Engineer: The target is bacterial adenylate kinase.
Target sequence: MATQLILLGAPGSGKGTQAARLVSEMGYNHISTGDLLRNEIAKGSELGQKVQGIMTRGELVDDATVLELLNANCDLSSGSYIFDGFPRNIDQAKSLDEVVIKNANHTALYFDIDLDVLAQRLVNRRTCGDCGEIYNLISKTPKTEGVCDKCQGTNLNQRKDDNEESVKTRLGVFKSTIEPVLEYYESKGALKRVNASAPSEEVFKEVKNTVK
Starting nanobody, numbered sequentially along the chain: QVQLVESGGGLVQAGGSLRLSCAVSGRTDIIQELGWFRQAPGKEREFVAGINTISGSTYVADSAKGRFTISRDNAKNSVYLQMDSLKPEDTALYYCAAIEEYDGYDYPKASDVDYWGQGTQVTVSS

Predicted structure:
């Protein structure tokens, strides 16, 4: 009778934190497709060898292979699962329904956050190249400009993929890809939007109410 | 904020073993992946081993498969890399790494990492 969960959200939206609490506090099993693929490769199974060959050639793992892996690792008749990292687009969402979810009760949880706010968070992030301490030029600045508070190093660097153009591209791709997925789950009456801008405890209260 | 402090590096003869430790502190509840990368001179950082903090699943890169084992002690908030049957080509600066969210199908890349340690040197002599 437990609702199966599909987690949707931009990178940095906090969905992983909520997933961890659902696992620890509510008995959910976290299903990450990347995690399962990497584990299958580590086992050296026939499926793992197939996947490793595809990835070594720089090719994409097809949806049928991912769905096969999900079916092999989920028993929806006896367990409660969180699907994380799949689906990423509408075709995958439909395939997940047809092949894995079928008639099970399910909810897509969308961790809704203003993408412009998230973009500014990433663009303003700085990392000390000497000790790894993280700063944000808006919300957590060092006491002395350009100098790490922890180690006194002066290498406060922006990650290569945190530059404005890279961040806008990644979030733009996410936005255009996720909108059809949200519409799909909304049309099924299965979508629940959660305000991911709220404090983590408030977000979890909302998530917990959704899964009751 | 998440902080990562490595220890356990050193000089070892080929065929030997080392155990690296990474103490993890701060907002550890937001971290989905913990792991190790390494950087040999003149090369980019490459993935070595990782552990998913939610599921507990572990991963080891092909170059280290069968020789390296990653483990985690939740009580001590520590991640370990046991390195056996070391080879001269394992010589590198080893970094502890943490990722808030990762859903890629392949091994994490350095660009996926949100938090880095300062690194610990491993030198394998022939």

Analyst: Every structure and outcome discussed here comes out of a computer model, and none has been checked at the bench.

Engineer: Trial 1 starts from that nanobody. Does p.Glu33Leu + p.Tyr59Met, one swap in CDR1 and one in CDR2, improve binding to the target?

Analyst: No, the pair is predicted to make binding worse, so the starting design remains the running best. The model finds no dependable placement on the target either before or after the swaps, so there are no contacts to compare. What is certain is the change in chemistry: Leu33 gives up an acid, and Met59 gives up an aromatic ring and its hydroxyl. Which of the two matters can't be told from this trial.

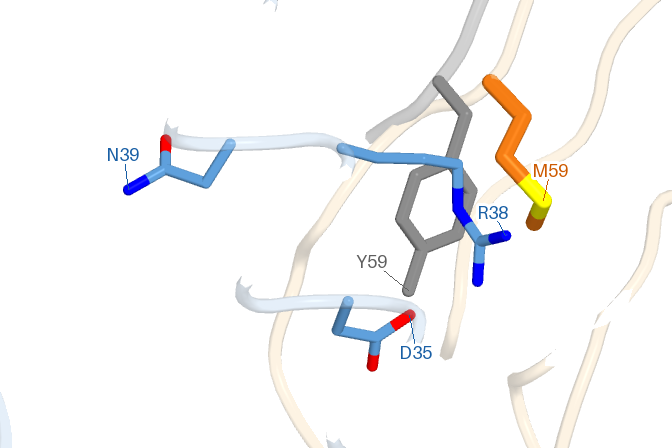
Close-up of p.Tyr59Met, with the old side chain in gray, the new one in orange and the target's Asp35, Arg38 and Asn39 in blue. These views use one predicted model apiece and draw its polar contacts as dashes; the discussion ignores those that don't recur across predictions.

Engineer: Trial 2 also builds on the starting design. Could I trouble you to assess whether p.Gln32Tyr + p.Gly104Asp + p.Asp106Leu, the first in CDR1 and the others in CDR3, turns it into a better or a worse binder?

Analyst: A better binder, by prediction, and all three swaps carry forward. The model now settles on a placement. The binder's Tyr32 hydrogen-bonds to the target's Lys15 and Asp84, Asp104 forms a salt bridge with Arg88 and a hydrogen bond to Thr33, and Leu106 lies against Arg38, Ile41 and Met55. The likely reason is that each new side chain suits its neighbours, with an acid beside a base and a greasy leucine beside greasy residues. The trial doesn't separate their shares.

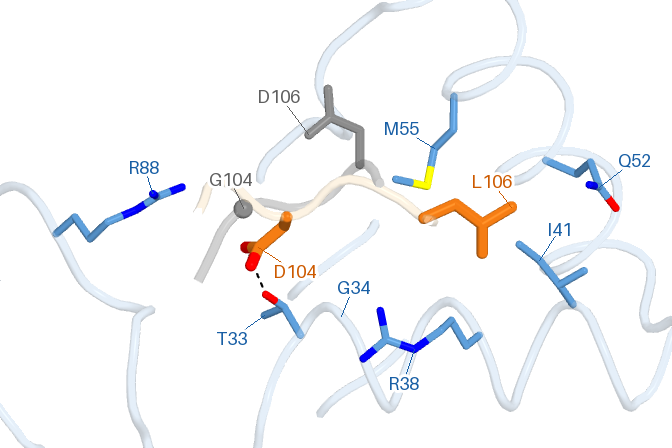
Close-up of p.Gly104Asp and p.Asp106Leu, with the target's Thr33, Gly34, Arg38, Ile41, Gln52, Met55 and Arg88.

Engineer: Trial 3 adds to that new running best. Characterise the effect of p.Ile30Gly + p.Asn52Met, in CDR1 and CDR2, on binding to the target.

Analyst: Favourable: binding is predicted to improve, and both swaps are kept. Ile30 rested against the target's Gly12, while Gly30 has no steady contact. Asn52 made a hydrogen bond to Asp35; Met52 instead lies along Gly34, Asp35 and Arg38. The whole binder also shifts, which gives Glu33 a salt bridge with Arg38 and costs Asp104 its salt bridge with Arg88. A plausible reading is that the long, flexible methionine covers more of this helix than asparagine did, but the shift makes it hard to credit either swap.

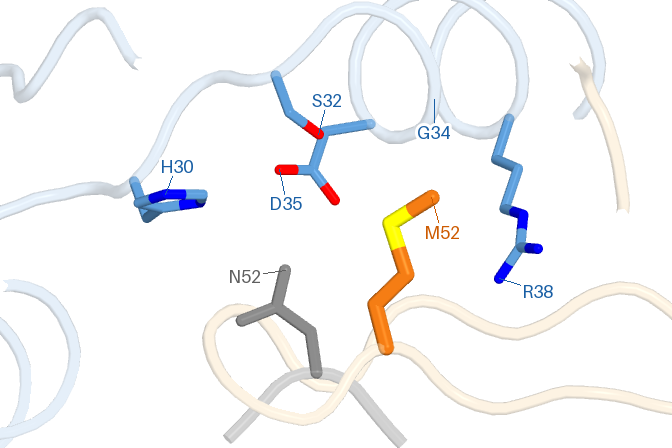
Close-up of p.Asn52Met, with the target's His30, Ser32, Gly34, Asp35 and Arg38.

Engineer: Trial 4 brings three swaps to the running best: p.Gly50Arg in CDR2, with p.Tyr102His + p.Asp103Gln in CDR3. Do they improve binding to the target?

Analyst: No, they are expected to make it worse, and the running best stands. Arg50 gains a salt bridge with the target's Asp35 but sits close to Arg38, which carries the same charge. His102 loses the slight touch Tyr102 had on Arg38. Asp103 had been paired with Arg88; Gln103 still lies against that arginine, yet being neutral it can't form a salt bridge, which may be part of the cost. Glu33 loses its salt bridge with Arg38 as well.

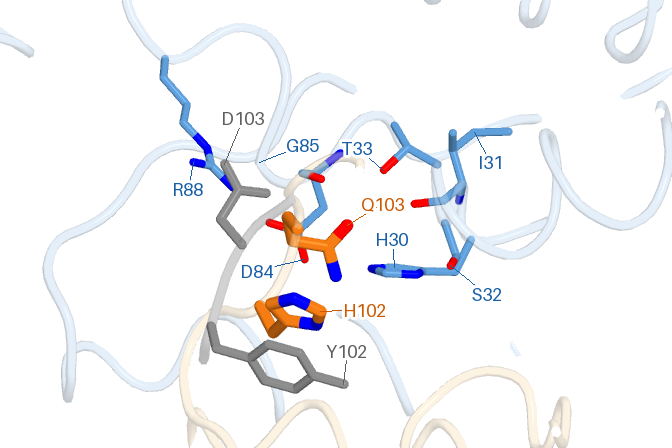
Close-up of p.Tyr102His and p.Asp103Gln, with the target's His30, Ile31, Ser32, Thr33, Asp84, Gly85 and Arg88.

Engineer: In trial 5 the swaps are p.Tyr32Arg in CDR1, p.Met52Leu in CDR2 and p.Tyr115Phe in CDR3. Could I trouble you to assess whether together they make the running best a better or a worse binder?

Analyst: A much worse binder, according to the model, so none is kept. The predicted placement is lost, and the new contacts can't be read. Beforehand, Tyr32 hydrogen-bonded to the target's Lys15 and Asp84, Met52 covered Gly34, Asp35 and Arg38, and Tyr115 hydrogen-bonded to Arg159. One possible factor is that Arg32 would put a positive charge where Lys15 already has one, but three swaps came together and no single one can be blamed.

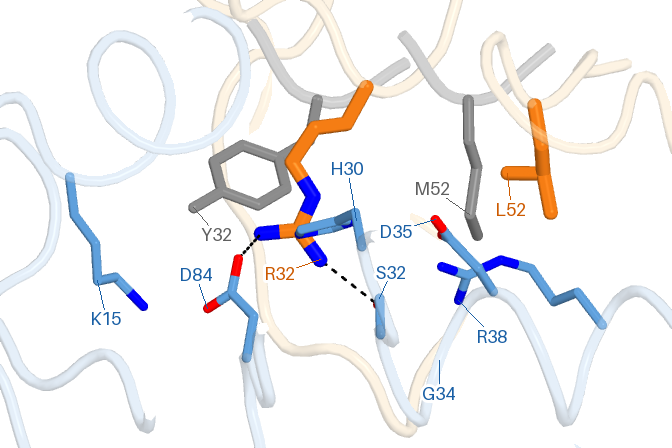
Close-up of p.Tyr32Arg and p.Met52Leu, with the target's Lys15, His30, Ser32, Gly34, Asp35, Arg38 and Asp84.

Engineer: Trial 6 puts the opposite charge at position 32. Characterise the effect of p.Tyr32Asp + p.Tyr115Phe on binding, relative to the running best.

Analyst: Unfavourable: binding is predicted to suffer badly, and the running best is unchanged. Again the model can't place the binder reliably. Tyr32 sits between a base, Lys15, and an acid, Asp84, so a charge of either sign there would probably suit one neighbour and offend the other, whereas neutral tyrosine can bond to both. Phe115 is present in both of these failures, however, and it lacks the hydroxyl of Tyr115, so its share remains open.

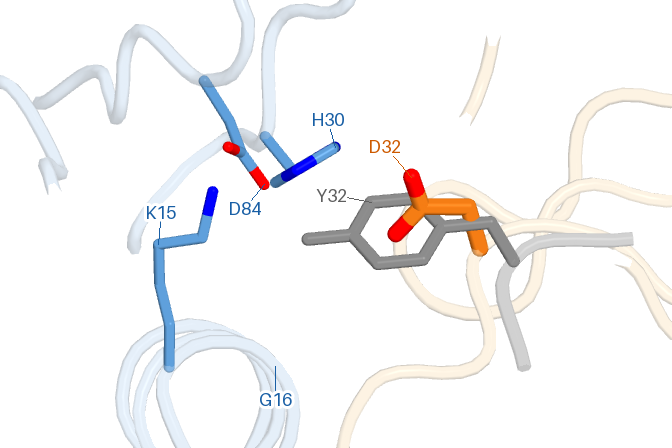
Close-up of p.Tyr32Asp, with the target's Lys15, Gly16, His30 and Asp84.

Engineer: Trial 7 combines p.Gly50Arg in CDR2 with p.Glu101Asp + p.Asp103Phe in CDR3. Does that improve binding over the running best?

Analyst: No, the prediction is much worse binding, and nothing is carried forward. No trustworthy placement survives. In the running best, Glu101 forms salt bridges with the target's Lys15 and Arg88, despite lying near the like-charged Asp84, and Asp103 also pairs with Arg88. Asp101 keeps the charge on a shorter side chain, but Phe103 has no charge to offer Arg88, which is a likely contributor. Arg50 may matter too.

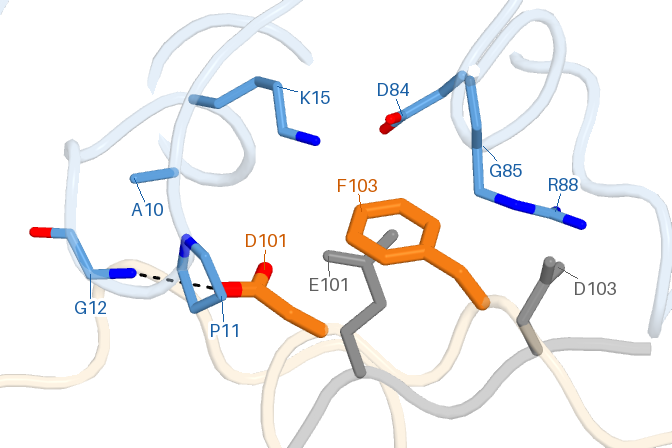
Close-up of p.Glu101Asp and p.Asp103Phe, with the target's Ala10, Pro11, Gly12, Lys15, Asp84, Gly85 and Arg88.

Engineer: Trial 8 stays within CDR3. Could I trouble you to assess whether p.Tyr105Arg + p.Tyr107Leu turns the running best into a better or a worse binder?

Analyst: A better binder, the model predicts, and both swaps join the running best. Tyr105 had rested against the target's Met55. Arg105 turns to Thr33 and Leu60 and forms a salt bridge with Asp63, while Leu107 takes up the contact with Met55 that Tyr107 never made. The inference is a simple division of labour: a positive charge meets an acid, and a greasy side chain meets methionine. Glu100 loses a salt bridge with Arg159, evidently a price worth paying in the model.

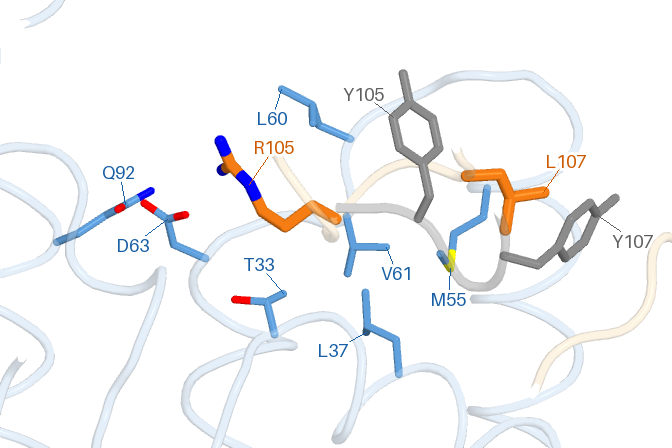
Close-up of p.Tyr105Arg and p.Tyr107Leu, with the target's Thr33, Leu37, Met55, Leu60, Val61, Asp63 and Gln92.

Engineer: Trial 9 works on that updated design. Characterise the effect of p.Arg105Tyr + p.Leu106Gly on binding to the target.

Analyst: Unfavourable: a large loss of binding is predicted, so Arg105 and Leu106 stay. Tyr105 is not idle: it lies against Thr33, Val61, Val66 and Arg88 and hydrogen-bonds to Arg88 and Gln92, though the salt bridge with Asp63 goes. Leu106 had covered the target's Glu59 and Leu60, and Gly106 only grazes Leu60. Having no side chain to fill that space, glycine is a reasonable suspect, though the trial doesn't isolate it.

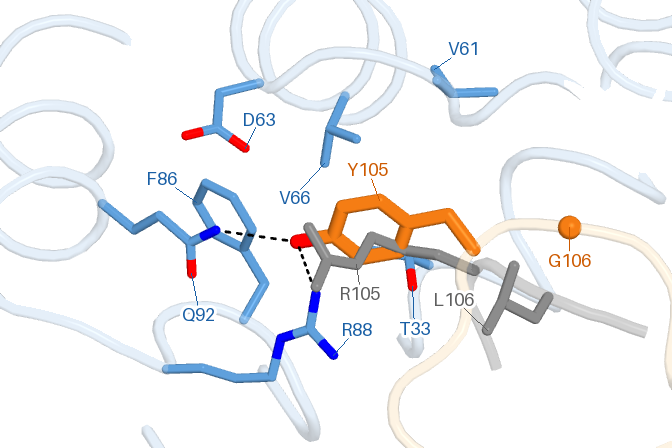
Close-up of p.Arg105Tyr and p.Leu106Gly, with the target's Thr33, Val61, Asp63, Val66, Phe86, Arg88 and Gln92.

Engineer: Trial 10 spreads its swaps out: p.Ser55Thr in CDR2, p.Asp103Pro and p.Tyr115Lys in CDR3. Does this set improve binding over the running best?

Analyst: No, binding is predicted to become much worse, and all three are dropped. Thr55 keeps the hydrogen bond Ser55 made to the target's Asp35, so that contact shows no obvious harm. Pro103 loses touch with Arg88, and Lys115 leaves Ile134, which Tyr115 had covered. The binder also shifts. Proline can't replace the charge that paired with Arg88, which probably hurts, but the swaps can't be told apart.

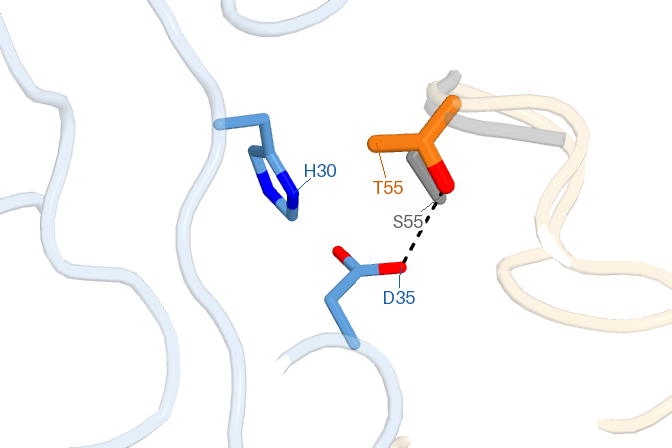
Close-up of p.Ser55Thr, with the target's His30 and Asp35.

Engineer: For trial 11 the swaps are p.Gly30Val in CDR1 and p.Leu107Tyr in CDR3. Could I trouble you to assess whether the running best becomes a better or a worse binder?

Analyst: A far worse one, by prediction, so glycine and leucine remain. The backbone of Gly30 had hydrogen-bonded to the target's Thr17; Val30 merely brushes that residue. Tyr107 abandons Met55 and has only a faint contact with Arg38. Tyrosine is bulkier and more polar than leucine, which may suit the space by Met55 less well, although the change at position 30 could weigh as much.

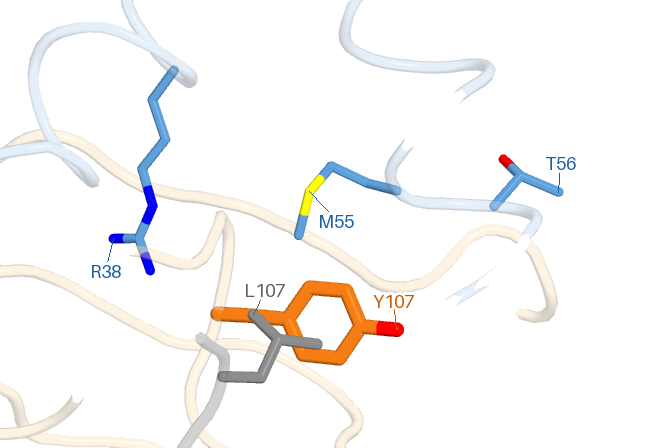
Close-up of p.Leu107Tyr, with the target's Arg38, Met55 and Thr56.

Engineer: Trial 12 places two aromatics in CDR3. Characterise the effect of p.Arg105Tyr + p.Leu107Phe on binding, against the running best.

Analyst: Unfavourable: the model expects a large drop in binding, and neither swap is kept. Phe107 still rests against the target's Met55, so that contact survives. Tyr105 is left with a faint touch on Leu37, where Arg105 had reached Thr33, Leu60 and Asp63. Losing that whole group of contacts is the more visible damage, and tyrosine has no charge with which to pair with Asp63.

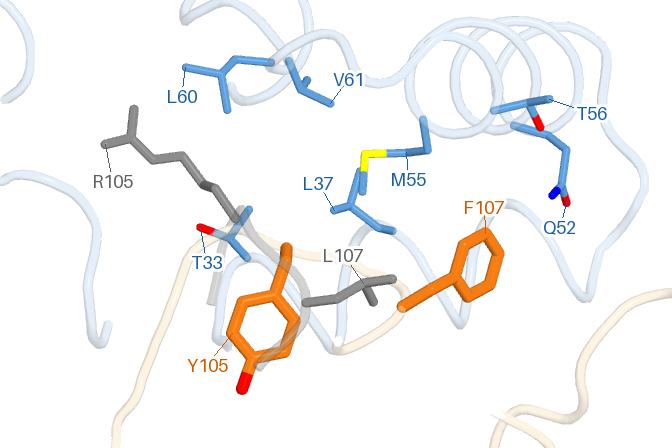
Close-up of p.Arg105Tyr and p.Leu107Phe, with the target's Thr33, Leu37, Gln52, Met55, Thr56, Leu60 and Val61.

Engineer: Trial 13 tests p.Tyr102Ile + p.Ser111Asp, both in CDR3. Does it improve binding over the running best?

Analyst: No, it is predicted to be much worse, and the running best holds. Tyr102 hydrogen-bonds to the target's Arg38, and its backbone bonds to Arg88. Ile102 keeps the backbone bond and gains contact with Ser32 and Asp84, but its purely greasy side chain can't hydrogen-bond to Arg38, a plausible weakness in so polar a setting. Ser111 only skimmed Asp161, and Asp111 doesn't touch the target steadily.

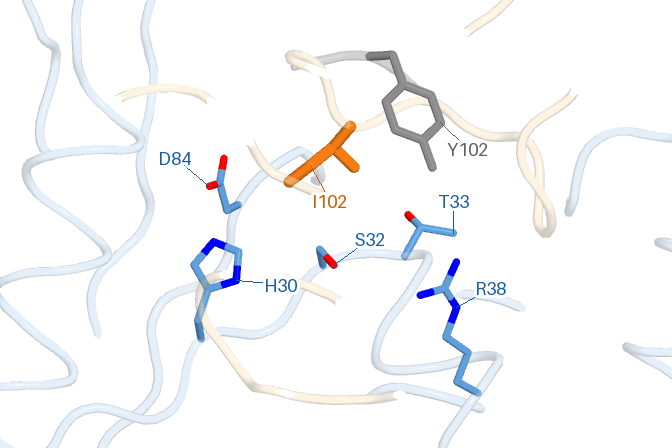
Close-up of p.Tyr102Ile, with the target's His30, Ser32, Thr33, Arg38 and Asp84.

Engineer: Trial 14 puts isoleucine at two CDR3 positions. Could I trouble you to assess whether p.Leu107Ile + p.Ser111Ile makes the running best a better or a worse binder?

Analyst: A worse binder, the model suggests, so both swaps are set aside. The contacts hardly explain it. Ile107 still lies against the target's Met55, as Leu107 did, and Ile111 has only light touches on Arg159, Lys160 and Asp161. Elsewhere, Asp104 loses its contact with Thr33. The two leucine-sized side chains differ in shape, but nothing here shows that shape is the cause.

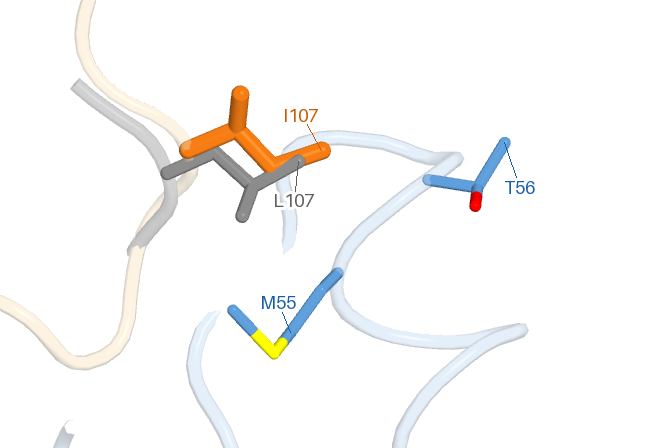
Close-up of p.Leu107Ile, with the target's Met55 and Thr56.

Engineer: Trial 15 has p.Ser57Thr in CDR2 with p.Tyr102Pro + p.Arg105Lys in CDR3. Characterise the effect on binding, relative to the running best.

Analyst: Unfavourable: binding is predicted to weaken, and the running best is retained. Thr57 keeps a hydrogen bond to the target's Asp35 but loses the one to Asn39. Pro102 and Lys105 both end up without steady contact, so the links to Arg38, Arg88, Thr33, Leu60 and Asp63 disappear. Lys105 has the same charge as arginine, which suggests that charge alone isn't enough if the side chain doesn't engage.

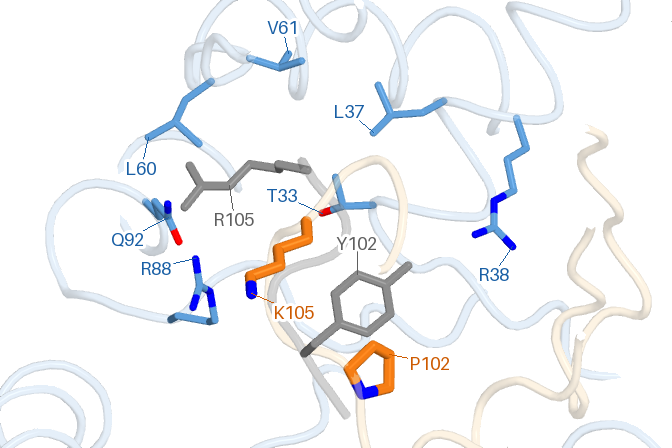
Close-up of p.Tyr102Pro and p.Arg105Lys, with the target's Thr33, Leu37, Arg38, Leu60, Val61, Arg88 and Gln92.

Engineer: Trial 16 pairs p.Glu33Trp in CDR1 with p.Asp112Tyr in CDR3. Does it improve binding over the running best?

Analyst: No, much worse binding is predicted, and Glu33 and Asp112 stay. Glu33 forms a salt bridge with the target's Arg38, and Trp33 has no steady contact. Position 112 doesn't touch the target before or after, so the loss at 33 is the likelier cause: tryptophan has no negative charge for Arg38. Asp104 does pair with Arg38 instead, but the prediction still falls.

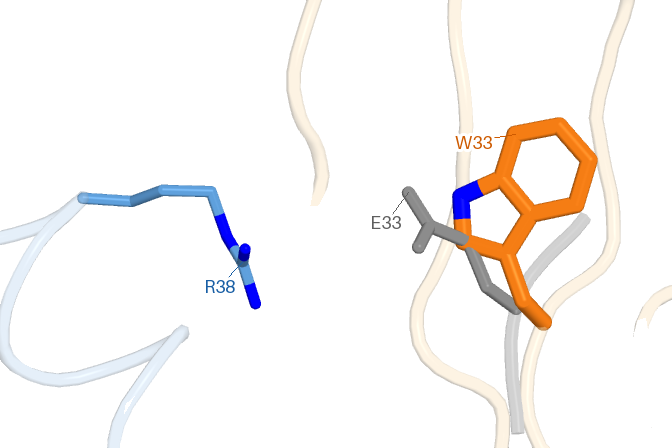
Close-up of p.Glu33Trp, with the target's Arg38.

Engineer: Trial 17 swaps two charged CDR3 residues, p.Arg105Gln + p.Asp114Trp. Could I trouble you to assess whether the result is a better or a worse binder than the running best?

Analyst: Neither; it is predicted to stay comparable, so the running best isn't replaced. Gln105 gives up the salt bridge with the target's Asp63 but still rests against Thr33 and Leu60. Trp114 trades a salt bridge with Arg159 for contact with Ile134, while Glu100 picks up Arg159. Gains and losses may simply offset each other, so the charge at position 105 looks helpful rather than proven essential.

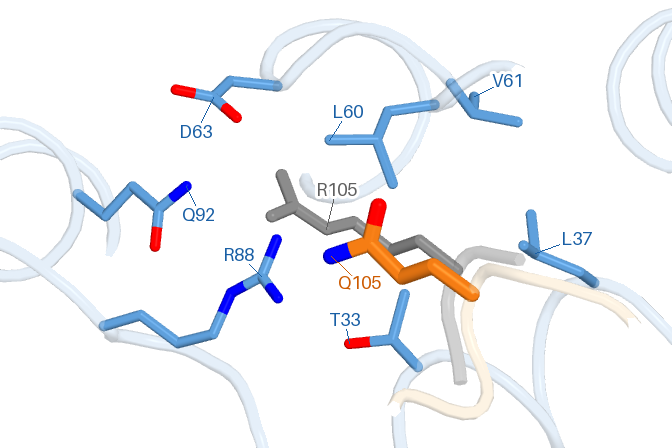
Close-up of p.Arg105Gln, with the target's Thr33, Leu37, Leu60, Val61, Asp63, Arg88 and Gln92.

Engineer: Which design is the overall best, then?

Analyst: The one from trial 8. It carries p.Ile30Gly, p.Gln32Tyr, p.Asn52Met, p.Gly104Asp, p.Tyr105Arg, p.Asp106Leu and p.Tyr107Leu, and it is predicted to bind far better than the starting nanobody. The model is only moderately sure of its interface.
Final nanobody: QVQLVESGGGLVQAGGSLRLSCAVSGRTDGIYELGWFRQAPGKEREFVAGIMTISGSTYVADSAKGRFTISRDNAKNSVYLQMDSLKPEDTALYYCAAIEEYDDRLLPKASDVDYWGQGTQVTVSS

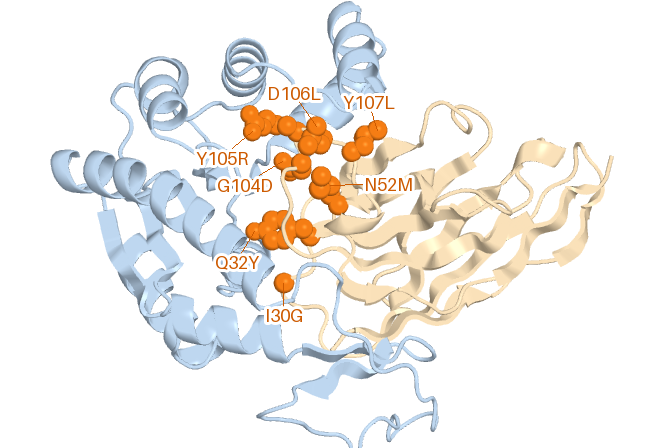
The whole final complex, with the target in pale blue, the binder in pale orange and the side chains that differ from the start as orange spheres.

Engineer: What does this target want from a binder?

Analyst: The predictions favor matching charge around two target arginines. Arg38 calls for an acid at binder position 33, where leucine and tryptophan both sit in losing designs. Arg88 calls for acids at 101 and 103; glutamine, phenylalanine and proline at 103 all lose, though always alongside other swaps. Between Lys15 and Asp84, a neutral tyrosine at 32 looks safer than a charge of either sign. Tyrosine at 102, which can hydrogen-bond to Arg38, is also worth keeping over histidine, isoleucine or proline.

Engineer: And the less polar parts?

Analyst: Leucine is favored at 106, against Glu59 and Leu60, and at 107, against Met55. Tyrosine, phenylalanine and isoleucine at 107 all fall in losing designs, even when the contact with Met55 survives, so contact there is no guarantee. Methionine at 52 suits the stretch around Gly34 and Arg38. At 105, what seems to count is reaching Thr33 and Leu60: arginine does so and adds a salt bridge with Asp63, glutamine does so without one, and lysine doesn't engage.

Engineer: What should be avoided?

Analyst: Arginine at 50, near Arg38, appears only in losing designs. So do side chains larger than glycine at 30 once the better placement is reached, and replacements for Tyr115. Most of these swaps were tried in company, so they are leanings, not rules.